# A helical minibinder against FixJ, substitution by substitution

The starting design was a 70-residue helical minibinder that lay with its first two helices against FixJ, a transcriptional regulatory protein from Brevundimonas mediterranea. All the structures and changes in binding described here were predicted computationally, not measured.

Target sequence: MMVAPLVLLVDDDPAVAQSVAFALETEGFRVRRYGSAEALLEAVEDRVGEGAGLRAARCLVLDYHLPGLDGLALLNRLRAASLAGGAILITTHPRRGVCEDAARVGAVLLEKPLIGGALLEAVRDACGLSRLASEP

Starting binder: NRERELENKERLEGFLAGLEDLIDNGQLPSDESLLAMYTTFVDFIRRHMTDPEIIEEQIDEFFEIAKQYQ

Modelled complex:
């Protein structure tokens, strides 16, 4: 019996967060949602409680355009805190600079709205689960 | 299988309850976010549901809830 892979989700739009969590939970992932970069960083700092479990996350789904600390800066902070899950950045407008930044840090970039199976495939790849699903 | 279909129906009901909670709490989705929620909802139905009566019921309920904020 396998433990459901943990995905951390940061997006300040509750409708988007609900939609992403729903899609992933349906496919067997466990999702922890945070409404801000700061909320996740505070949870990670709680080394006795929640933070110890968060380092087991297999995947990080981060909104690129967060108020305050943006998704790229958040990812750097999370990696410095030993969160080694595969990274996915989501954005409304993937401009060239954003695409280049994502590639430089080894993050997958997805455009909102997350239509079809693109989110699911990216999360599976980030968790290391998509070995034989090379073609639709 | 019938057990999987009922489990999936319960998941859709939970999704609809979440949408209703957003509306009840004054966190009304933008038109774009509501469209994204609908797209997620329909994609789940397309991928996981087969019973046309349940499908119609769930889609109807989505629109009944969405009418409340318009």
């Amino acid at each position: 019996m396998m433990v459901a892979p943990l995905v951390l989700l940061v997006d300040d739009d509750p409708a988007v967060a609900q939609s992403v969590a729903f899609a992933l939970e349906t496919e067997g992932f466990r999702v922890r949602r945070y409404g801000s970069a700061e909320a996740l960083l505070e949870a990670v700092e709680d080394r006795v409680g929640e933070g110890a479990g968060l380092r087991a996350a297999r995947c990080l789904v981060l909104d690129y355009h967060l108020p305050g600390l943006d998704g790229l800066a958040l990812l750097n902070r999370l990696r410095a805190a030993s969160l080694a899950g595969g990274a996915i950045l989501i954005t409304t407008h993937p401009r060239r600079g954003v695409c280049e930044d994502a590639a430089r840090v080894g993050a997958v970039l997805l455009e909102k709205p997350l239509i079809g199976g693109a989110l699911l495939e990216a999360v599976r790849d980030a968790c290391g689960l998509s070995r034989l699903a090379s073609e639709p | 299988n019938r057990e999987r279909e009922l489990e999936n129906k319960e998941r859709l009901e939970g999704f609809l309850a979440g949408l209703e909670d957003l509306i009840d709490n004054g966190q009304l989705p933008s038109d774009e976010s509501l469209l994204a929620m609908y797209t997620t909802f329909v994609d789940f139905i397309r991928r996981h549901m087969t019973d046309p009566e349940i499908i119609e019921e769930q889609i109807d309920e989505f629109f009944e809830i969405a009418k409340q904020y318009q």

On binder helix 1, Arg11 and Phe15 rested against target Phe22, and Leu22 covered target Pro14 and Ala15. Helix 2 ran along the same target helix, from a hydrogen bond between Ser33 and target Asp13 to another between His48 and target Glu27. In between, Met37, Thr40 and Phe44 met that helix, while Thr39 reached Ile115 in a target loop.

A script chose the substitutions. Each mutant was built on and compared with the best design so far, called the template.

## Around target Phe22 and Pro14

The first mutant changed Leu12 to Gln in helix 1, where the leucine only grazed target Phe22. The calculation strongly disfavored it. No reliable binding pose emerged, which so faint a contact does not explain. Leucine may have helped hold the binder's own helices together.

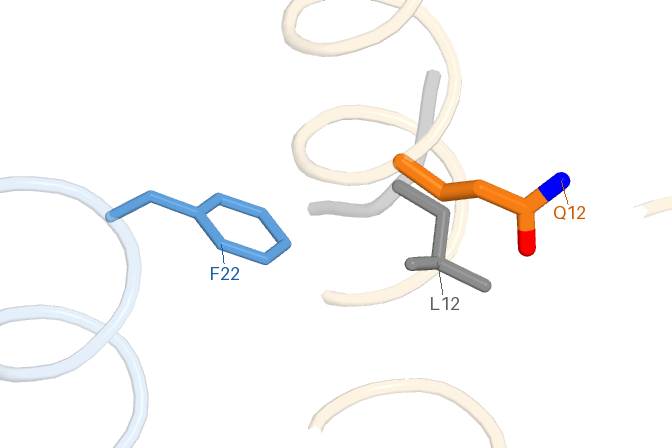
Leu12 to Gln beside target Phe22, with the old side chain in gray, the new one in orange and target residues in blue. Dashes in these pictures mark polar contacts in a single prediction; the text follows the consensus of the predictions, so the two can differ.

The next paired Gln27 to Val with Thr40 to Ser. Gln27, in the binder's loop, brushed target Pro14, and Thr40, in helix 2, sat against target Ser19. This pair was heavily disfavored, and the complex could not be placed with confidence. Losing threonine's methyl group may have loosened the fit, but the valine could equally have been responsible.

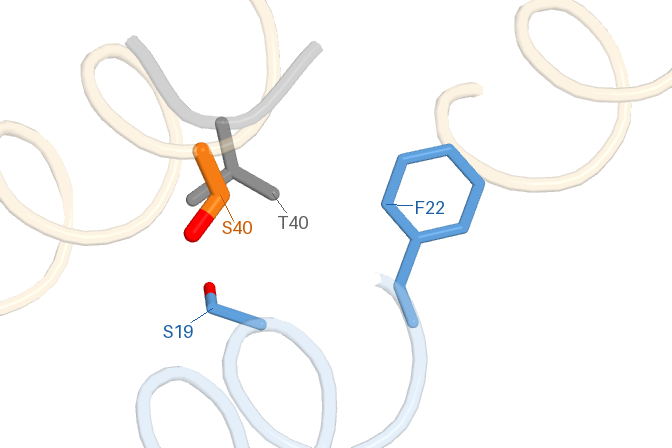
Thr40 to Ser, with target Ser19 and Phe22.

Phe44 to Ile replaced a helix 2 ring that lay against target Phe22 and Thr26. The calculation came out against it, and the pose became uncertain. Isoleucine is also hydrophobic, but its shorter, branched shape probably could not cover the same surface.

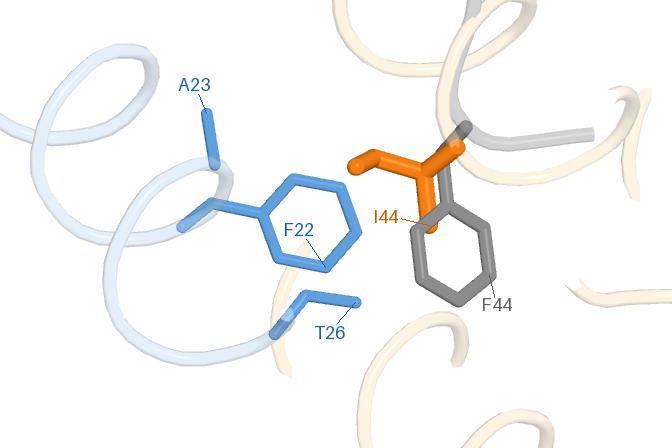
Phe44 to Ile, facing target Phe22, Ala23 and Thr26.

Leu22 to Tyr altered the helix 1 residue covering target Pro14 and Ala15. It was disfavored. Tyrosine kept both partners, and binder Leu35 picked up target Pro113, but Met37 lost target Gln18. This small nonpolar patch may suit a compact aliphatic side chain better than a long one with a polar tip.

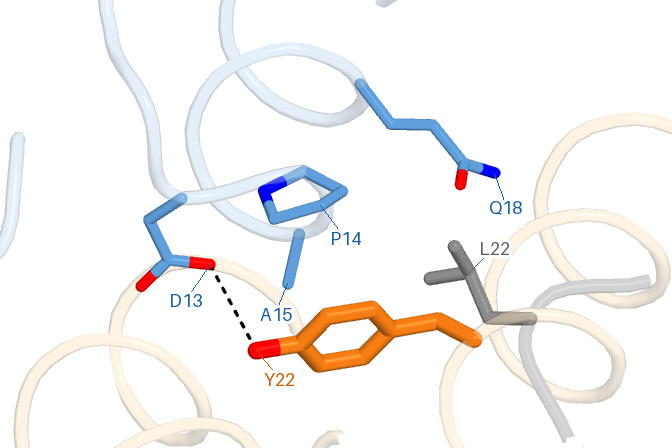
Leu22 to Tyr, near target Asp13, Pro14, Ala15 and Gln18.

## Facing target Gln18 and Ser19

Gly18 to Ser added a side chain to helix 1 where the glycine hardly reached target Gln18. The calculation strongly favored this mutant, and it became the template. Serine nestled against Gln18, and binder Ala36 gained a backbone hydrogen bond with target Ser19, although Phe15 lost its own with Gln18. The serine plausibly filled a small gap, and replacing a flexible glycine may also have steadied the helix.

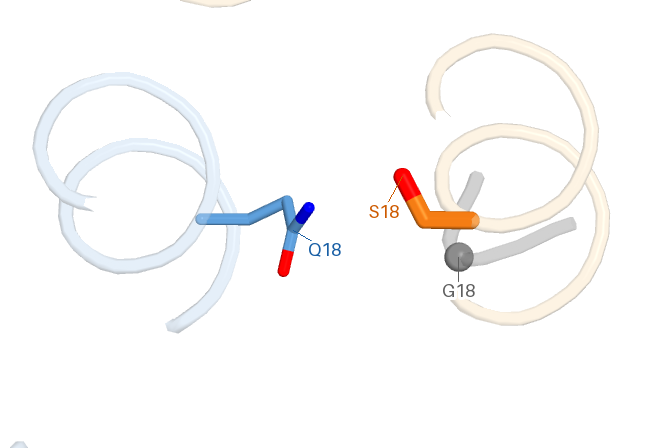
Gly18 to Ser, opposite target Gln18.

In this template, Thr40 touched both Ser19 and Phe22 of the target. Changing Thr40 to Asn was sharply disfavored. Asparagine made hydrogen bonds to target Ser19 and the backbone of target Leu114 and Gly116, but the Phe22 contact went, as did the bond between binder Ala36 and Ser19. Burying an amide means stripping away its water, and the new bonds probably did not repay both that cost and the lost packing.

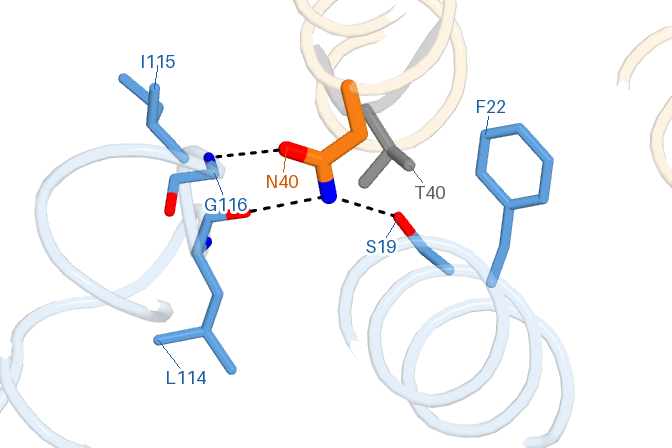
Thr40 to Asn, among target Ser19, Phe22, Leu114, Ile115 and Gly116.

Phe15 to Gly came together with Glu32 to Asp. The phenylalanine in helix 1 leaned on target Gln18 and Phe22, while the glutamate in helix 2 just skimmed target Thr92. The result was strongly disfavored, with no dependable pose. Trading a large ring for a helix-weakening glycine seemed the likelier cause, though neither substitution was tested alone.

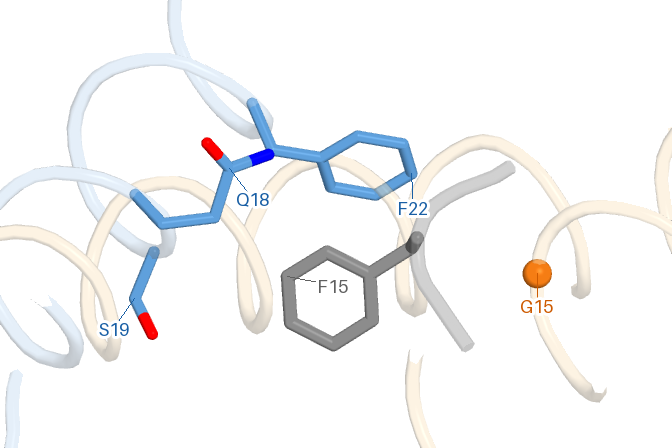
Phe15 to Gly near target Gln18, Ser19 and Phe22, with the mutant laid onto the earlier design's pose.

## The first half of helix 2

Another double mutant combined Leu35 to Ala with Ala36 to Asn. Leu35 rested on target Pro113, and Ala36 touched target Val16 besides making its backbone bond with target Ser19. The calculation disfavored the combination. Ala35 made no lasting contact, Asn36 met Pro113 instead of its former partners, and binder Arg47 ended up near the like-charged target Arg124. Reduced hydrophobic coverage could account for the result, but the two substitutions could not be separated.

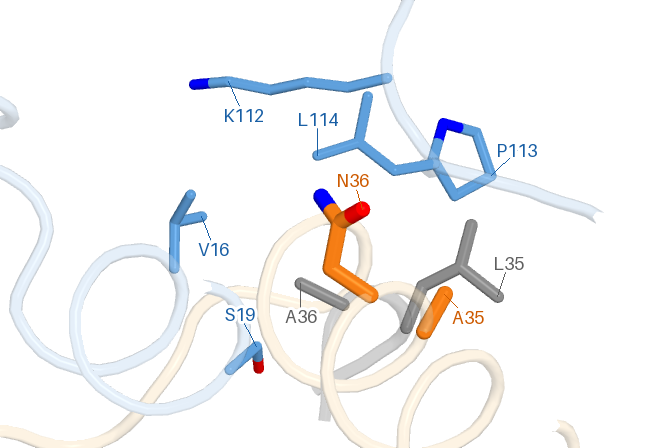
Leu35 to Ala and Ala36 to Asn, with target Val16, Ser19, Lys112, Pro113 and Leu114.

Met37 to Gln put an amide where the methionine lay across target Ala15 and Gln18. It was strongly disfavored. Glutamine stayed against Ala15 and hydrogen-bonded to target Gln18 and Ser19, while the backbone bond from binder Ala36 disappeared. Methionine's flexible, nonpolar chain apparently suited this spot better than a hydrogen-bonding group did.

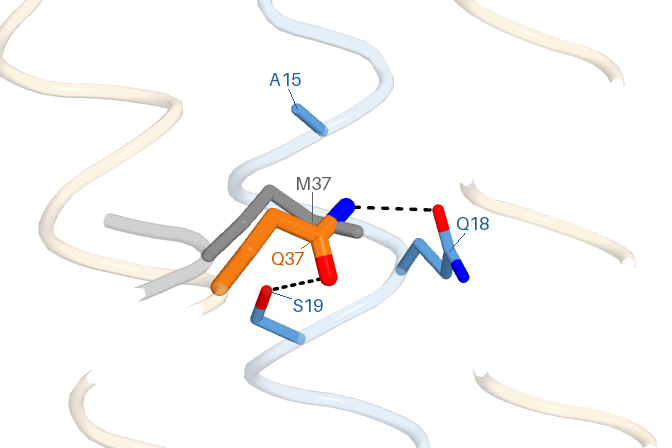
Met37 to Gln, beside target Ala15, Gln18 and Ser19.

Ala36 to Met lengthened the small residue next to target Val16 and Ser19. The calculation favored it, so it joined Ser18 in the template. The backbone hydrogen bond was gone, but methionine touched Val16 and Ser19 and reached on to target Pro113 and Leu114. It likely filled a largely hydrophobic groove between the target's helix and loop that alanine had left open.

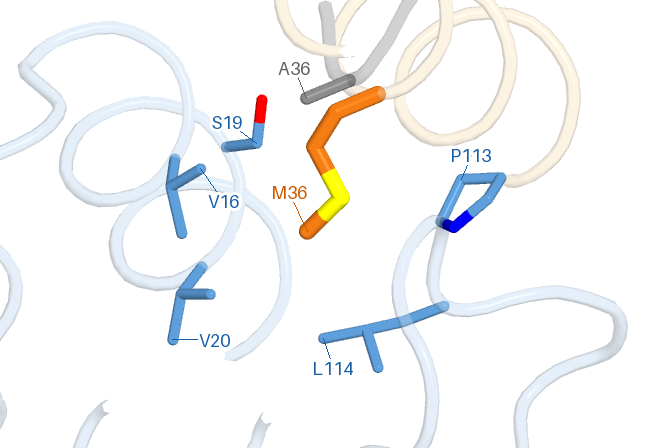
Ala36 to Met, amid target Val16, Ser19, Val20, Pro113 and Leu114.

## Along helix 1 and beside target Pro113

Leu22 to Arg brought a charge to the position over target Pro14 and Ala15. This was disfavored. Arginine kept Pro14 but left Ala15 and hydrogen-bonded to target Gln18. Binder Phe15 regained its backbone bond with Gln18, while Ser18 lost its contact there and Thr40 lost target Phe22. As with tyrosine, a longer, polar-ended residue seemed to disturb the neighboring fit.

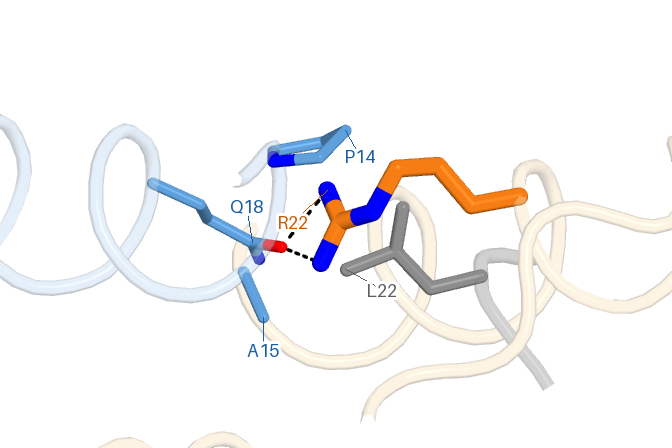
Leu22 to Arg, with target Pro14, Ala15 and Gln18.

Leu12 to Ile swapped one isomer for another at a position still only marginally in touch with target Phe22. The calculation disfavored it by a wide margin. Isoleucine had no consistent target partner, and more distant contacts slipped, including Leu35 with target Pro113 and His48 with target Thr26. Since glutamine had also fared badly, leucine's particular shape may have mattered for positioning the helices, though the contacts could not establish that.

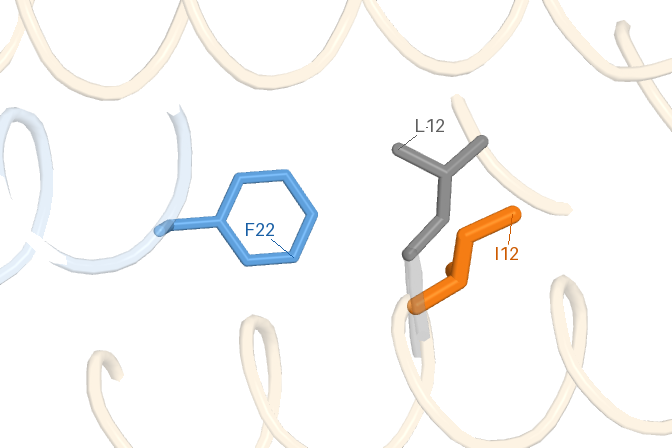
Leu12 to Ile, near target Phe22.

Met36 to Leu changed the residue spanning target Val16, Ser19, Pro113 and Leu114. The leucine was disfavored. It missed Pro113 while keeping the others, and binder Met37 lost target Gln18. Hydrophobicity alone was apparently not enough, and the groove probably called for methionine's longer, unbranched reach.

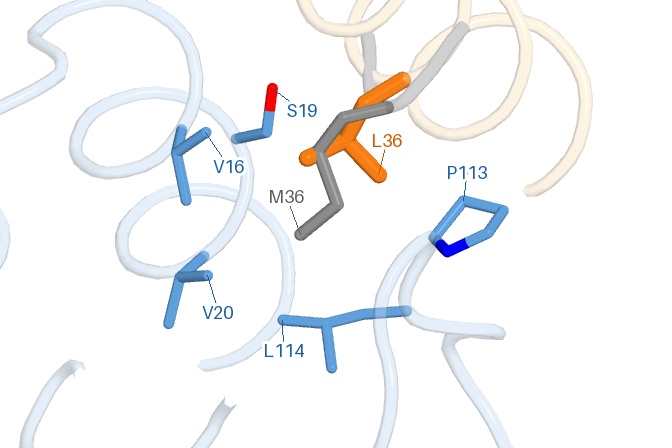
Met36 to Leu, among target Val16, Ser19, Val20, Pro113 and Leu114.

## From target Ala15 to Glu27

Met37 to Trp was tried with His48 to Arg. Met37 contacted target Ala15 and Gln18, while His48, farther along helix 2, touched target Thr26 and hydrogen-bonded to target Glu27. Together they were strongly disfavored. Tryptophan kept the old contacts and added hydrogen bonds to target Ser19 and the Ala15 backbone. Arginine bonded to the Thr26 backbone and formed a salt bridge with Glu27. These contacts did not explain the outcome. The bulky ring may have strained the fit, but its effect was not isolated.

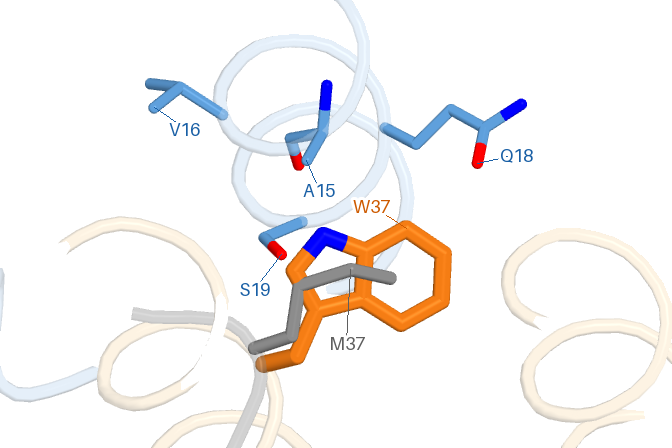
Met37 to Trp, beside target Ala15, Val16, Gln18 and Ser19.

Arg11 to Lys was combined with Tyr69 to Ile. By now Arg11 in helix 1 only lightly touched target Phe22, Glu25 and Thr26, and Tyr69 in helix 3 had no regular target partner. The pair was favored by the calculation and carried into the template. Lysine settled against Phe22, while Ile69 stayed off the interface. Among other shifts, binder Thr39 met target Ile115 and Gln27 met target Pro14, while Met37 lost target Gln18 and His48 lost Thr26. Lysine's slimmer chain may have fitted the ring better, or isoleucine may have acted through the binder's fold, so neither could take the credit.

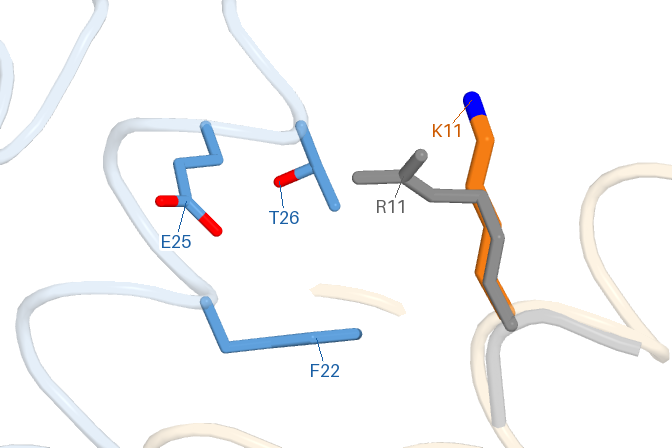
Arg11 to Lys, with target Phe22, Glu25 and Thr26.

Phe44 to Arg replaced the ring lying on target Phe22 and Thr26 with a long, charged chain. The calculation weighed heavily against it. Arginine kept both partners, reached target Ala23, hydrogen-bonded to Thr26 and made a salt bridge with target Glu27. However, binder Lys11 lost Phe22, Leu35 lost target Pro113 and Met36 lost a contact with target Lys112. Taken with the isoleucine result, this suggested that the site preferred a flat aromatic ring.

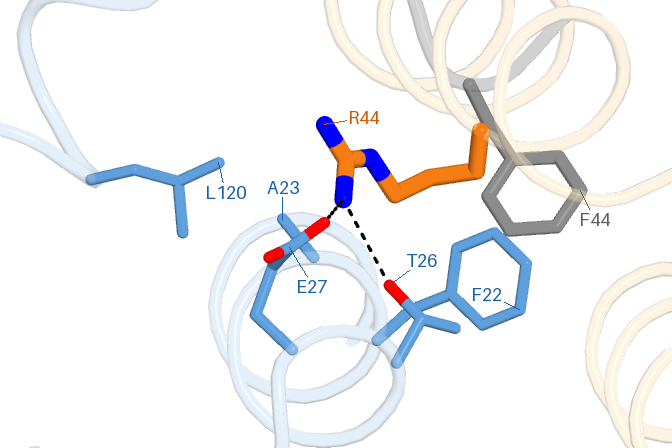
Phe44 to Arg, facing target Phe22, Ala23, Thr26, Glu27 and Leu120.

## The whole interface

The best design carried Gly18 to Ser, Ala36 to Met, Arg11 to Lys and Tyr69 to Ile. The calculation strongly favored it over the start, and its interface was predicted with confidence.

Final binder: NRERELENKEKLEGFLASLEDLIDNGQLPSDESLLMMYTTFVDFIRRHMTDPEIIEEQIDEFFEIAKQIQ

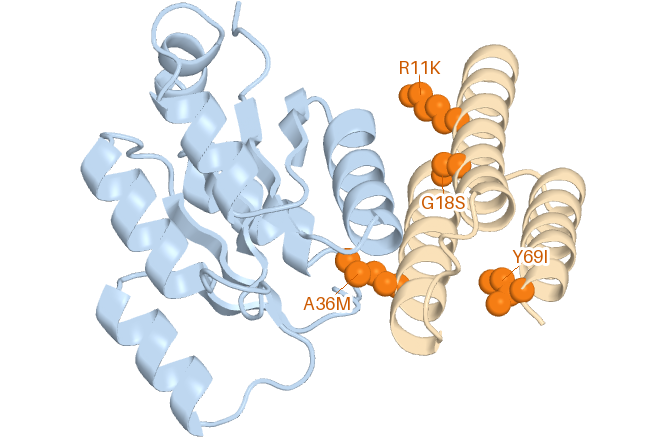
The final complex, with the target in pale blue, the binder in pale orange and the side chains that differ from the start as orange spheres.

Against this target, the predictions favored close, mostly nonpolar coverage of the helix from Pro14 to Glu27 and the loop around Pro113. Target Phe22 gathered binder Lys11, Phe15, Thr40 and Phe44, with an aromatic ring preferred at 44 and threonine at 40. The ring at 15 probably mattered too, though it was only changed as part of a pair, as was position 11.

Elsewhere on the binder, the predictions favored a small serine at 18 against target Gln18, leucine at 22 over target Pro14 and Ala15, and methionine at 37 beside that alanine. At 36 they preferred a long, flexible methionine bridging target Val16 and the loop. Leucine was best kept at 12, despite its slight contact.

The things to avoid, by these predictions, were shortening well-seated hydrophobic side chains and trading packing for polar contacts. New hydrogen bonds or salt bridges from binder positions 22, 37, 40 and 44 all came with weaker predicted binding.